# Substitutions in an antibody Fv against a DUF503 protein

A lysine projecting from a helix of the target met both chains of the starting antibody, forming a salt bridge with the heavy chain and hydrogen bonds with the light. The target was a DUF503 domain-containing protein from *Proteiniclasticum sediminis*.

Target sequence: MIYAGVARIGLRAAYVRSLKEKRSIVLSLKTKVQHQFKVAVAEVEDLNQHQSIVVAVAAVSNERQRVEETLHHILDYIQDNFDVEIVREEINIEQF

Starting Fv: VH: QVQLVQSGAEVKKPGASVKVSCKASGYDFDVNIMHWVRQAPGQGLEWIGKIILRNDKTHFNQKFEDRATLTVDRSTSTVYMELSSLRSEDTAVYYCAKDLFDYMEYWGQGTTVTVSS VL: DIQMTQSPSSLSASVGDRVTITCRTSGNVYGLLAWYQQKPGKAPKLLIYNADDLEDAVPSRFSGSGSGTDYTLTISSLQPEDFATYYCQHHDYSTVTFGGGTKVEIK

A model of the two together, with the target as the first chain:
Amino acid sequence: MIYAGVARIGLRAAYVRSLKEKRSIVLSLKTKVQHQFKVAVAEVEDLNQHQSIVVAVAAVSNERQRVEETLHHILDYIQDNFDVEIVREEINIEQF
Amino acid sequence: QVQLVQSGAEVKKPGASVKVSCKASGYDFDVNIMHWVRQAPGQGLEWIGKIILRNDKTHFNQKFEDRATLTVDRSTSTVYMELSSLRSEDTAVYYCAKDLFDYMEYWGQGTTVTVSS
Amino acid sequence: DIQMTQSPSSLSASVGDRVTITCRTSGNVYGLLAWYQQKPGKAPKLLIYNADDLEDAVPSRFSGSGSGTDYTLTISSLQPEDFATYYCQHHDYSTVTFGGGTKVEIK
């Protein structure tokens, strides 16, 4: 059984004043999420918006519950460690 | 134009507590992370902890978890660091520092805390 | 937690010398590493972030490099005002670690 989950996560970083500053926080967030949780991460929307960050996260497991737990742990990690507001989350888990 | 202004020097006896303030200006205080770092005489930098101002979540260096407390007064844009059960080894300069994307771009002037009998 | 080892702990050099300071980490920090300069009696000053990005108003004689567990701060032509102690720093997932520092003295 193969389960793959994708989360689309919208973040607001109200303190960010430029695209240069946004790219720095996006680099940190992507790097830490990717390597701590062993998932794929990409910025997918609002690339030209300095206070809005939209990332996609993909996780895979042989159990649906493990995919779900991983995606929720990532949301908690972001909330607890970055000065951002989570303004959207869309989670889709599929069996393959 | 970001400014962090800390409270004045403190002299304490072993076993006491100290509370150092850090007043912030020049940015949106409520959407930031504040770090505390100390430096004993002739020693390196030692991270104490941080507070995320949006939700009051704190993280500490394990060494300080039992003795350090970080609090915030949003009405005055001030963060407080309290260290209890002071020992002579706690003699140091204490800095607040504003987070900038995992790094500390703006620092307070430092507060000297001296612990002596 | 990630451990940070700086070397050397101190060095002496002449004005105009190229100075190299290293920071080794106990695990991969993926380039999420900063360098600070601290002069006596002053707060630290951020020089370099994300391993090789220069902070605004920092002279171009300062540069950073490295990847994985090995990072380097280079001063290409040491100036008298570069007498200071230099620290590396990494913000791990929830916590911050500083290196032990490198004191640079001008001969």

All structures and outcomes described here were computed, and none was confirmed by experiment. The prefixes H: and L: mark the antibody's heavy and light chains, and unprefixed residues belong to the target. Numbering is sequential along each chain.

## L:Y30R

In CDR-L1, L:Tyr30 rested against Thr31 and His35. With arginine in its place, the target was predicted to be engaged far worse than by the starting Fv, which remained the working design. The mutant could not be placed reliably. A flexible cation may have been a poor replacement for a ring so near Lys32.

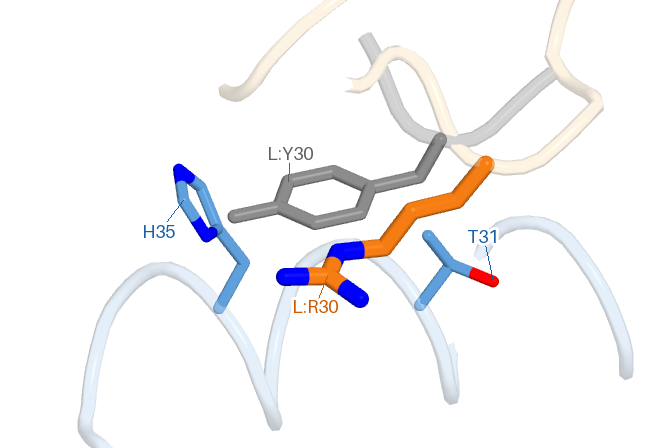
L:Y30R is shown beside Thr31 and His35, with the old side chain gray, the new one orange and target residues blue. These views use one predicted model apiece and draw its polar contacts as dashes; the text follows the consensus of the predictions, so the two can differ.

## H:I52V + L:Y93N + L:S94T

H:Ile52 touched Asp80 and Asn81, L:Tyr93 lay against Lys32, Gln36 and Tyr77, and L:Ser94 hydrogen-bonded to Asn81. Modeled together, the substitutions appeared to impair binding and were dropped. Valine reached only Asp80, asparagine scarcely met the target, and threonine touched Asn81 without bonding. H:His59 also lost its bond to Asn81, so a looser hold there may have contributed.

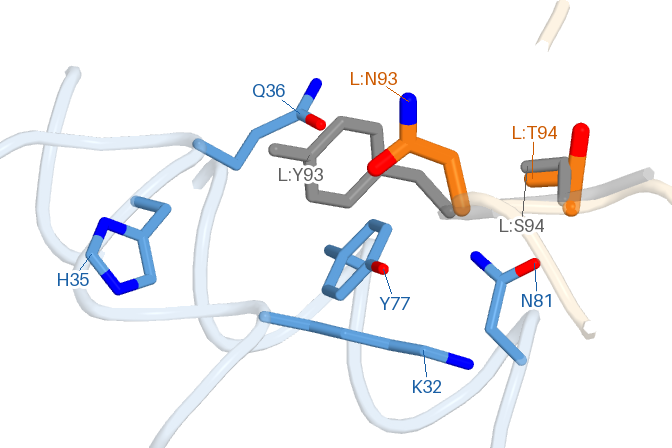
L:Y93N + L:S94T are shown with Lys32, Gln36, Tyr77 and Asn81.

## H:V31Y

H:Val31 of CDR-H1 contacted Tyr15 in a target loop. The prediction for tyrosine was a probable gain in affinity, and it entered the working design. The larger side chain reached Ala14 as well as Tyr15, presumably burying more of the loop's nonpolar surface.

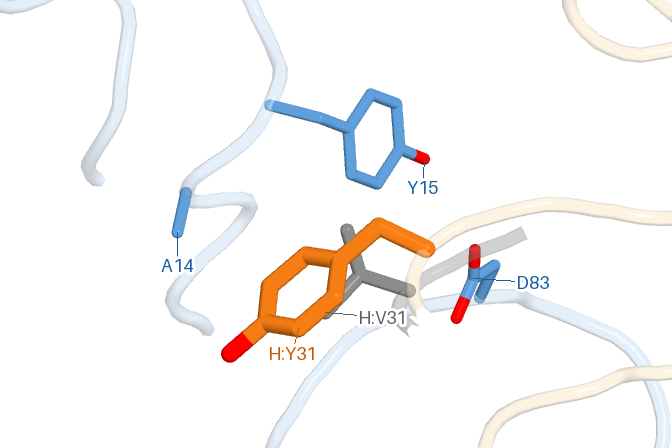
H:V31Y is shown with Ala14, Tyr15 and Asp83.

## H:I52L

In the updated model, H:Ile52 of CDR-H2 touched only Asn81. Of the working design and the leucine mutant, the better predicted binder was the mutant, which was carried forward. Leucine contacted both Asp80 and Asn81. Since the two side chains are isomers, the gain probably came from shape, with the branch sitting farther from the backbone.

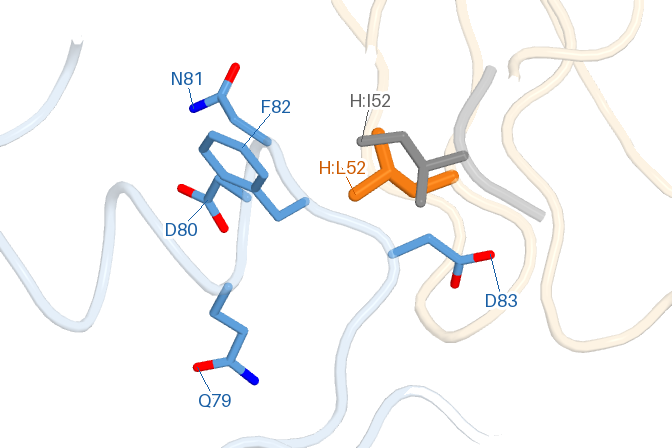
H:I52L is shown against the stretch from Gln79 to Asp83.

## H:N32Y + L:L32Y + L:Y93P

The backbones of H:Asn32 and L:Tyr93 hydrogen-bonded to Asp83 and Tyr77, respectively, while L:Leu32 nestled among Leu27, Ser28, Thr31 and Lys32. With these substitutions, predicted engagement was far worse, and the working design stood. No dependable complex emerged. Tyrosine could have crowded either site, or proline could have distorted CDR-L3, but the effects were inseparable.

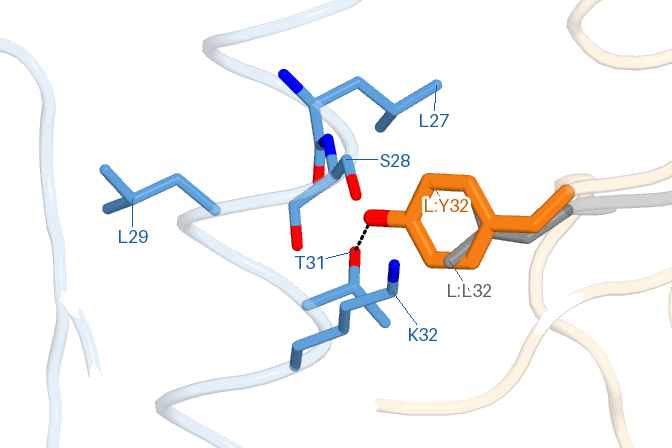
L:L32Y is shown with Leu27, Ser28, Thr31 and Lys32.

## H:Y31I + L:H91N + L:Y93G

H:Tyr31 covered Ala14 and Tyr15, L:His91 bonded to Lys32 through backbone and side chain, and L:Tyr93 contacted Gln36 and Tyr77. In the model, this combination appeared to weaken binding, and it was set aside. Isoleucine traded Ala14 for Asp83, asparagine kept only the backbone bond, and glycine merely grazed the target. L:Ser94 also lost its bond to Asn81. Losing Ala14 was one plausible cause, given the earlier result with H:V31Y.

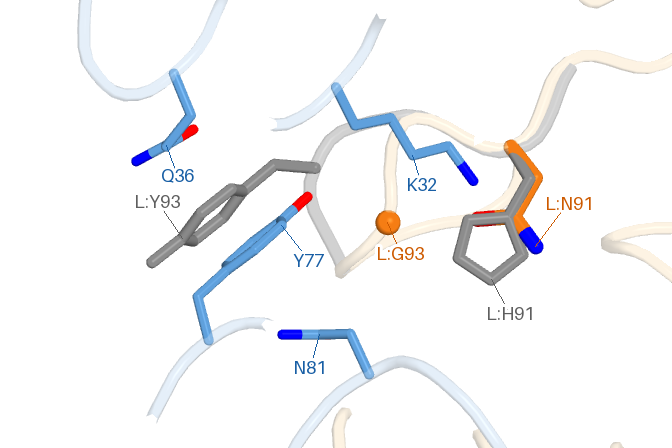
L:H91N + L:Y93G are shown with Lys32, Gln36, Tyr77 and Asn81.

## H:I33S + H:D99E + L:Y93G

H:Ile33 lay against Asp83, H:Asp99 had no stable target contact, and L:Tyr93 met Gln36 and Tyr77. The computed result pointed to a gain in affinity, and all three substitutions were kept.

Serine hydrogen-bonded to Asp83 through both hydroxyl and backbone, while H:Asn32 gave up its bond there. Nearby, H:Leu52 reached Phe82, H:Leu100 reached Tyr15, and H:Arg54 exchanged a bond to the Val84 backbone for a salt bridge with Glu85. Giving the Asp83 carboxylate a polar partner may have outweighed glycine's sparse contacts and the like charge that H:Glu99 brought close, although no substitution was tested alone.

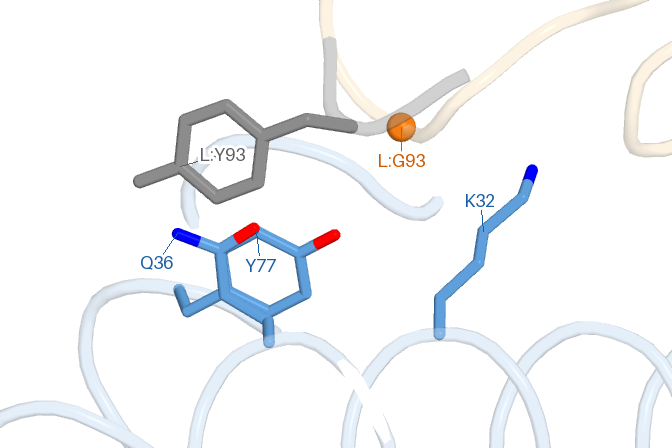
L:Y93G is shown with Lys32, Gln36 and Tyr77.

## H:R54Q + H:F101H + L:H91N

H:Arg54 paired with Glu85, H:Phe101 of CDR-H3 leaned on Ile25, and the L:His91 backbone bonded to Lys32. Between this mutant and the working design, the prediction favored the mutant, which took over that role.

Glutamine gave up the salt bridge but bonded to the Asp83 backbone. Histidine retained Ile25 and added a hydrogen bond to Ser24, while asparagine preserved the bond to Lys32. Either new bond could have helped, and surface salt bridges are often cheap to lose.

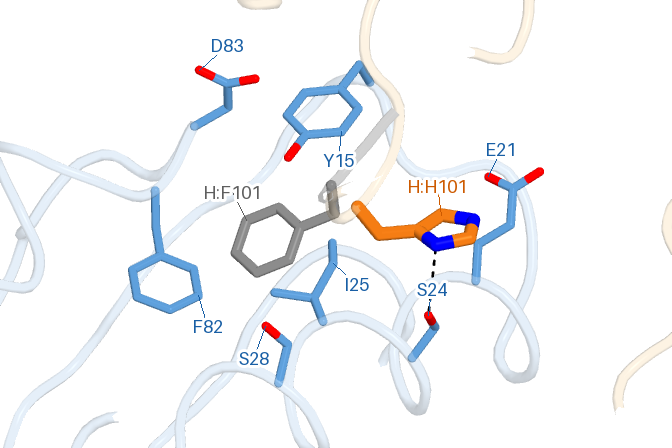
H:F101H is shown with neighbors including Tyr15, Glu21, Ser24 and Ile25.

## H:L52I + H:Q54R + L:G93Y

Before these reversions to the starting residues, H:Leu52 spanned Asp80 to Phe82, H:Gln54 bonded to Asp83, and L:Gly93 brushed Lys32 and Asn81. With the reversions in place, modeled engagement was far worse, and none was retained. Isoleucine touched only Asn81, arginine returned to Glu85, and tyrosine met Gln36, Tyr77 and Asn81. The restored contacts apparently could not offset a poorer fit along Asp80 to Asp83.

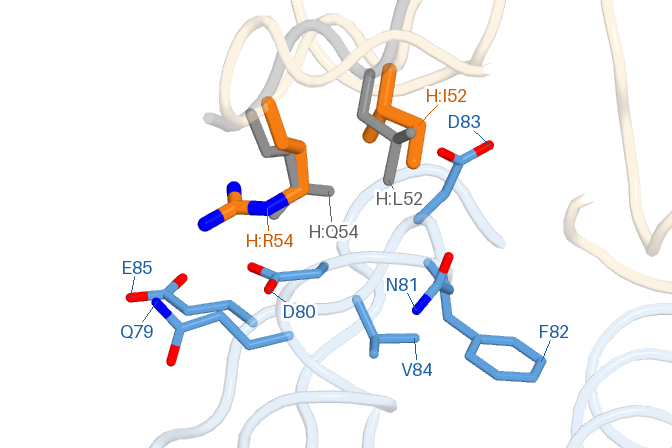
H:L52I + H:Q54R are shown along the stretch from Gln79 to Glu85.

## H:S33R

H:Ser33 held Asp83 through its hydroxyl and backbone. Arginine, when modeled here, appeared to impair binding severely, so serine stayed. It kept the backbone bond and reached the Asn81 backbone, but formed no salt bridge with Asp83. Its bulk probably displaced its neighbors, since H:Asn32 lost Tyr15, H:Leu52 lost Phe82, and H:Gln54 lost its hydrogen bond.

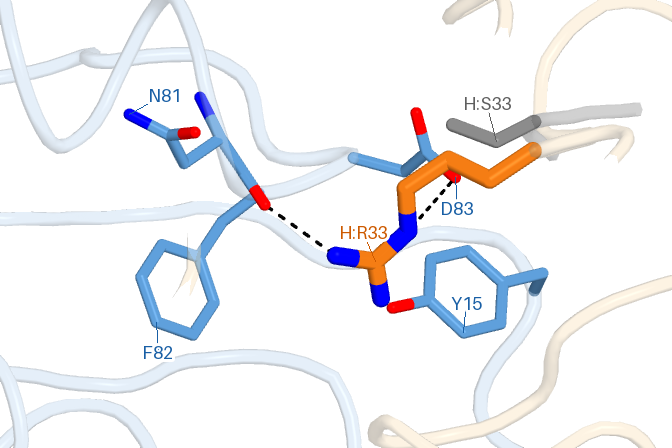
H:S33R is shown with Tyr15, Asn81, Phe82 and Asp83.

## H:N32Y + H:L52N + H:D102W

H:Asn32 touched Tyr15, H:Leu52 covered Asp80 to Phe82, and H:Asp102 bonded to Ser28 while pairing with Lys32. The forecast was a large loss in affinity, and the mutant was discarded. Its position on the target was too uncertain to assign contacts. Tryptophan necessarily removed the charge facing Lys32, but either accompanying substitution could also have done harm.

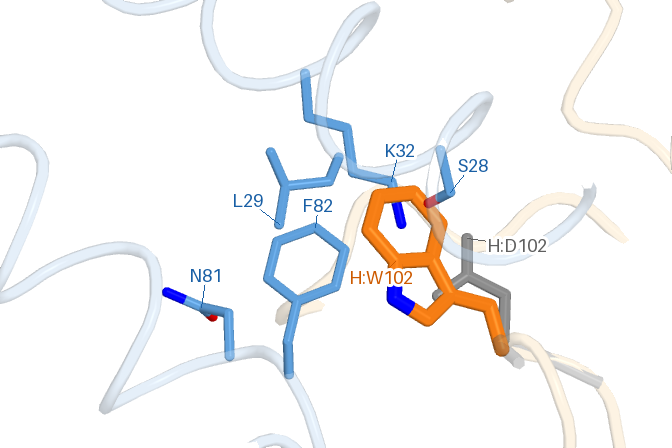
H:D102W is shown near Ser28, Lys32 and Phe82, with the mutant laid onto the working design's pose.

## L:N50F

L:Asn50 of CDR-L2 hydrogen-bonded to Ser24 and touched Leu27. Compared with the phenylalanine mutant, the working design was the better predicted binder and was kept. The ring contacted Ser24, Leu27 and Ser28 but could not supply the bond. H:His101 also lost its bond to Ser24, suggesting that this serine was better served by polar partners.

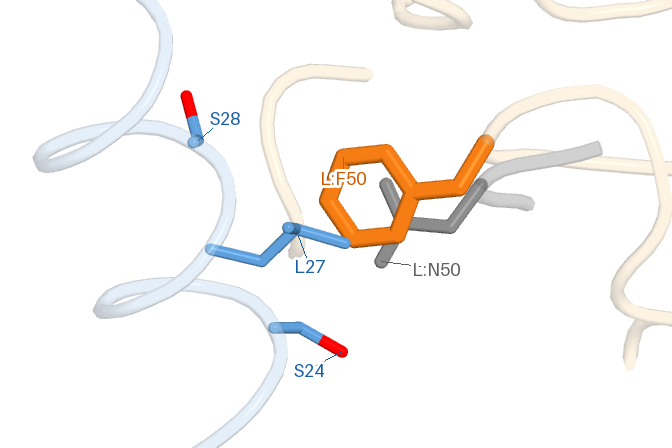
L:N50F is shown with Ser24, Leu27 and Ser28.

## L:L54A

L:Leu54 bonded to Lys20 through its backbone. With alanine in place, the target was predicted to be engaged about as well as before, and the working design was left unchanged. Alanine only skimmed Lys20, so that bond probably contributed little.

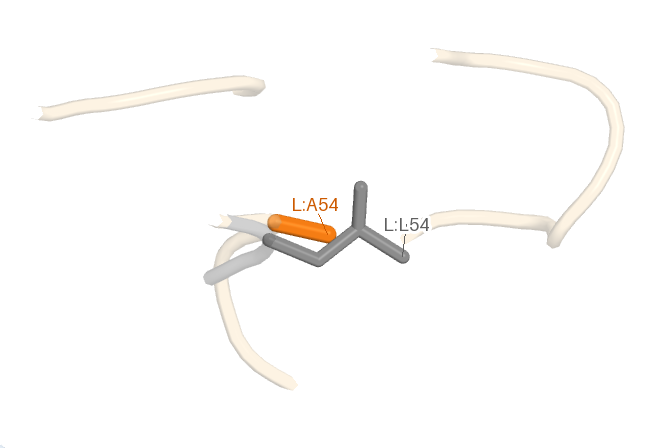
L:L54A is shown with no target residue close enough to draw.

## H:Y31F + H:L100F + L:S94G

H:Tyr31 covered Ala14 and Tyr15, H:Leu100 touched Tyr15 and Glu21, and L:Ser94 grazed Asn81. The modeled substitutions appeared to reduce binding and were not adopted. H:Phe31 and L:Gly94 had the same partners as their predecessors, but H:Phe100 lost Tyr15, and H:Gln54 no longer packed against Asp83. These losses may explain the result without identifying the substitution responsible.

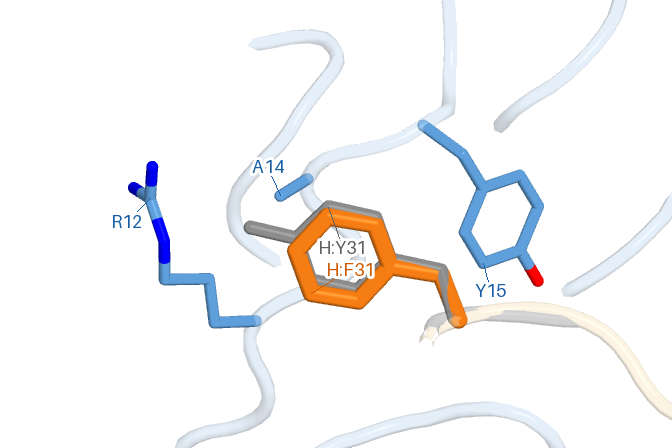
H:Y31F is shown with Arg12, Ala14 and Tyr15.

## H:D102P

H:Asp102 linked CDR-H3 to Ser28 and Lys32. The prediction for proline was a probable loss in affinity, so aspartate remained. Proline sat against Ser24 and Ser28 with neither hydrogen bond nor salt bridge, and H:His101 shifted its bond from Ser24 to Ser28. The missing carboxylate was a likely cause, although proline may also have reshaped the loop.

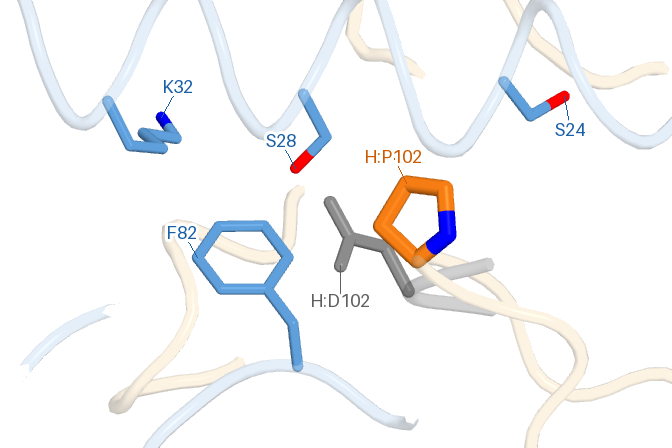
H:D102P is shown with Ser24, Ser28, Lys32 and Phe82.

## H:L100K + L:D92K + L:G93S

H:Leu100 contacted Tyr15 and Glu21, whereas L:Asp92 and L:Gly93 made only glancing contacts around Lys32. Of the two designs, the working design was by far the better predicted binder, and it stood. Serine bonded to Lys32 and Tyr77, but neither new lysine made a firm contact, and H:His101 lost its bond to Ser24. Lost packing and added positive charge near Lys32 may both have mattered.

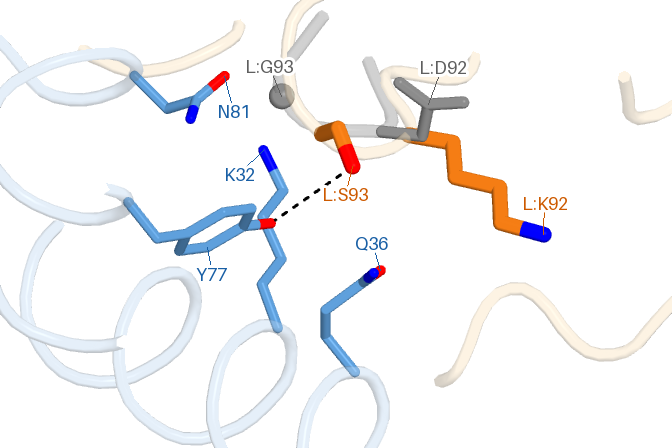
L:D92K + L:G93S are shown with Lys32, Gln36, Tyr77 and Asn81.

## H:V31Y + H:I33S + H:I52L + H:R54Q + H:D99E + H:F101H + L:H91N + L:Y93G

The best design overall carried these eight substitutions. It was predicted to bind far better than the starting Fv, with a confidently modeled interface.

Final Fv: VH: QVQLVQSGAEVKKPGASVKVSCKASGYDFDYNSMHWVRQAPGQGLEWIGKILLQNDKTHFNQKFEDRATLTVDRSTSTVYMELSSLRSEDTAVYYCAKELHDYMEYWGQGTTVTVSS VL: DIQMTQSPSSLSASVGDRVTITCRTSGNVYGLLAWYQQKPGKAPKLLIYNADDLEDAVPSRFSGSGSGTDYTLTISSLQPEDFATYYCQHNDGSTVTFGGGTKVEIK

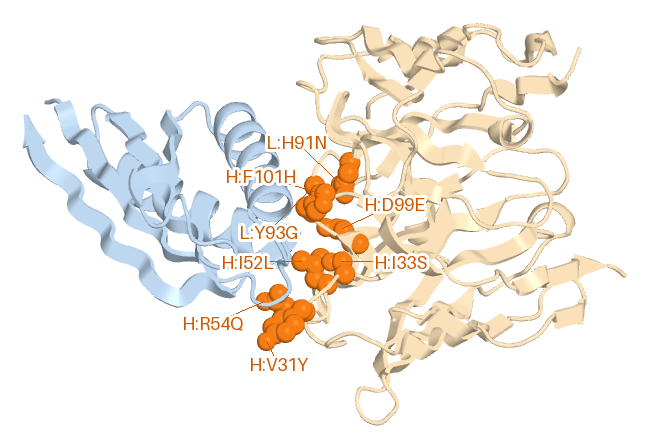
The final complex is shown with the target pale blue, the binder pale orange and the substituted side chains as orange spheres.

The predictions favored a close fit along Asp80 to Asp83, supplied by a small hydrogen-bonding side chain at H:33, leucine at H:52 and neutral, polar glutamine at H:54. Around Ala14 and Tyr15, they favored tyrosine at H:31 and leucine at H:100. The helix from Ser24 to His35 was best matched by polar partners for Ser24 at H:101 and L:50, a carboxylate for Lys32 at H:102, and packing from L:Tyr30 and L:Leu32. Support was most direct at H:31, H:33, H:52, H:102, L:30 and L:50, where substitutions were made singly.

The predictions argued against arginine at H:33 or L:30, and against trading the polar contacts at L:50 or H:102 for nonpolar ones. Combinations placing tyrosine at H:32, or lysines at H:100 and L:92, also fared poorly. In general, a new contact was not enough to raise predicted affinity when neighboring residues lost their hold.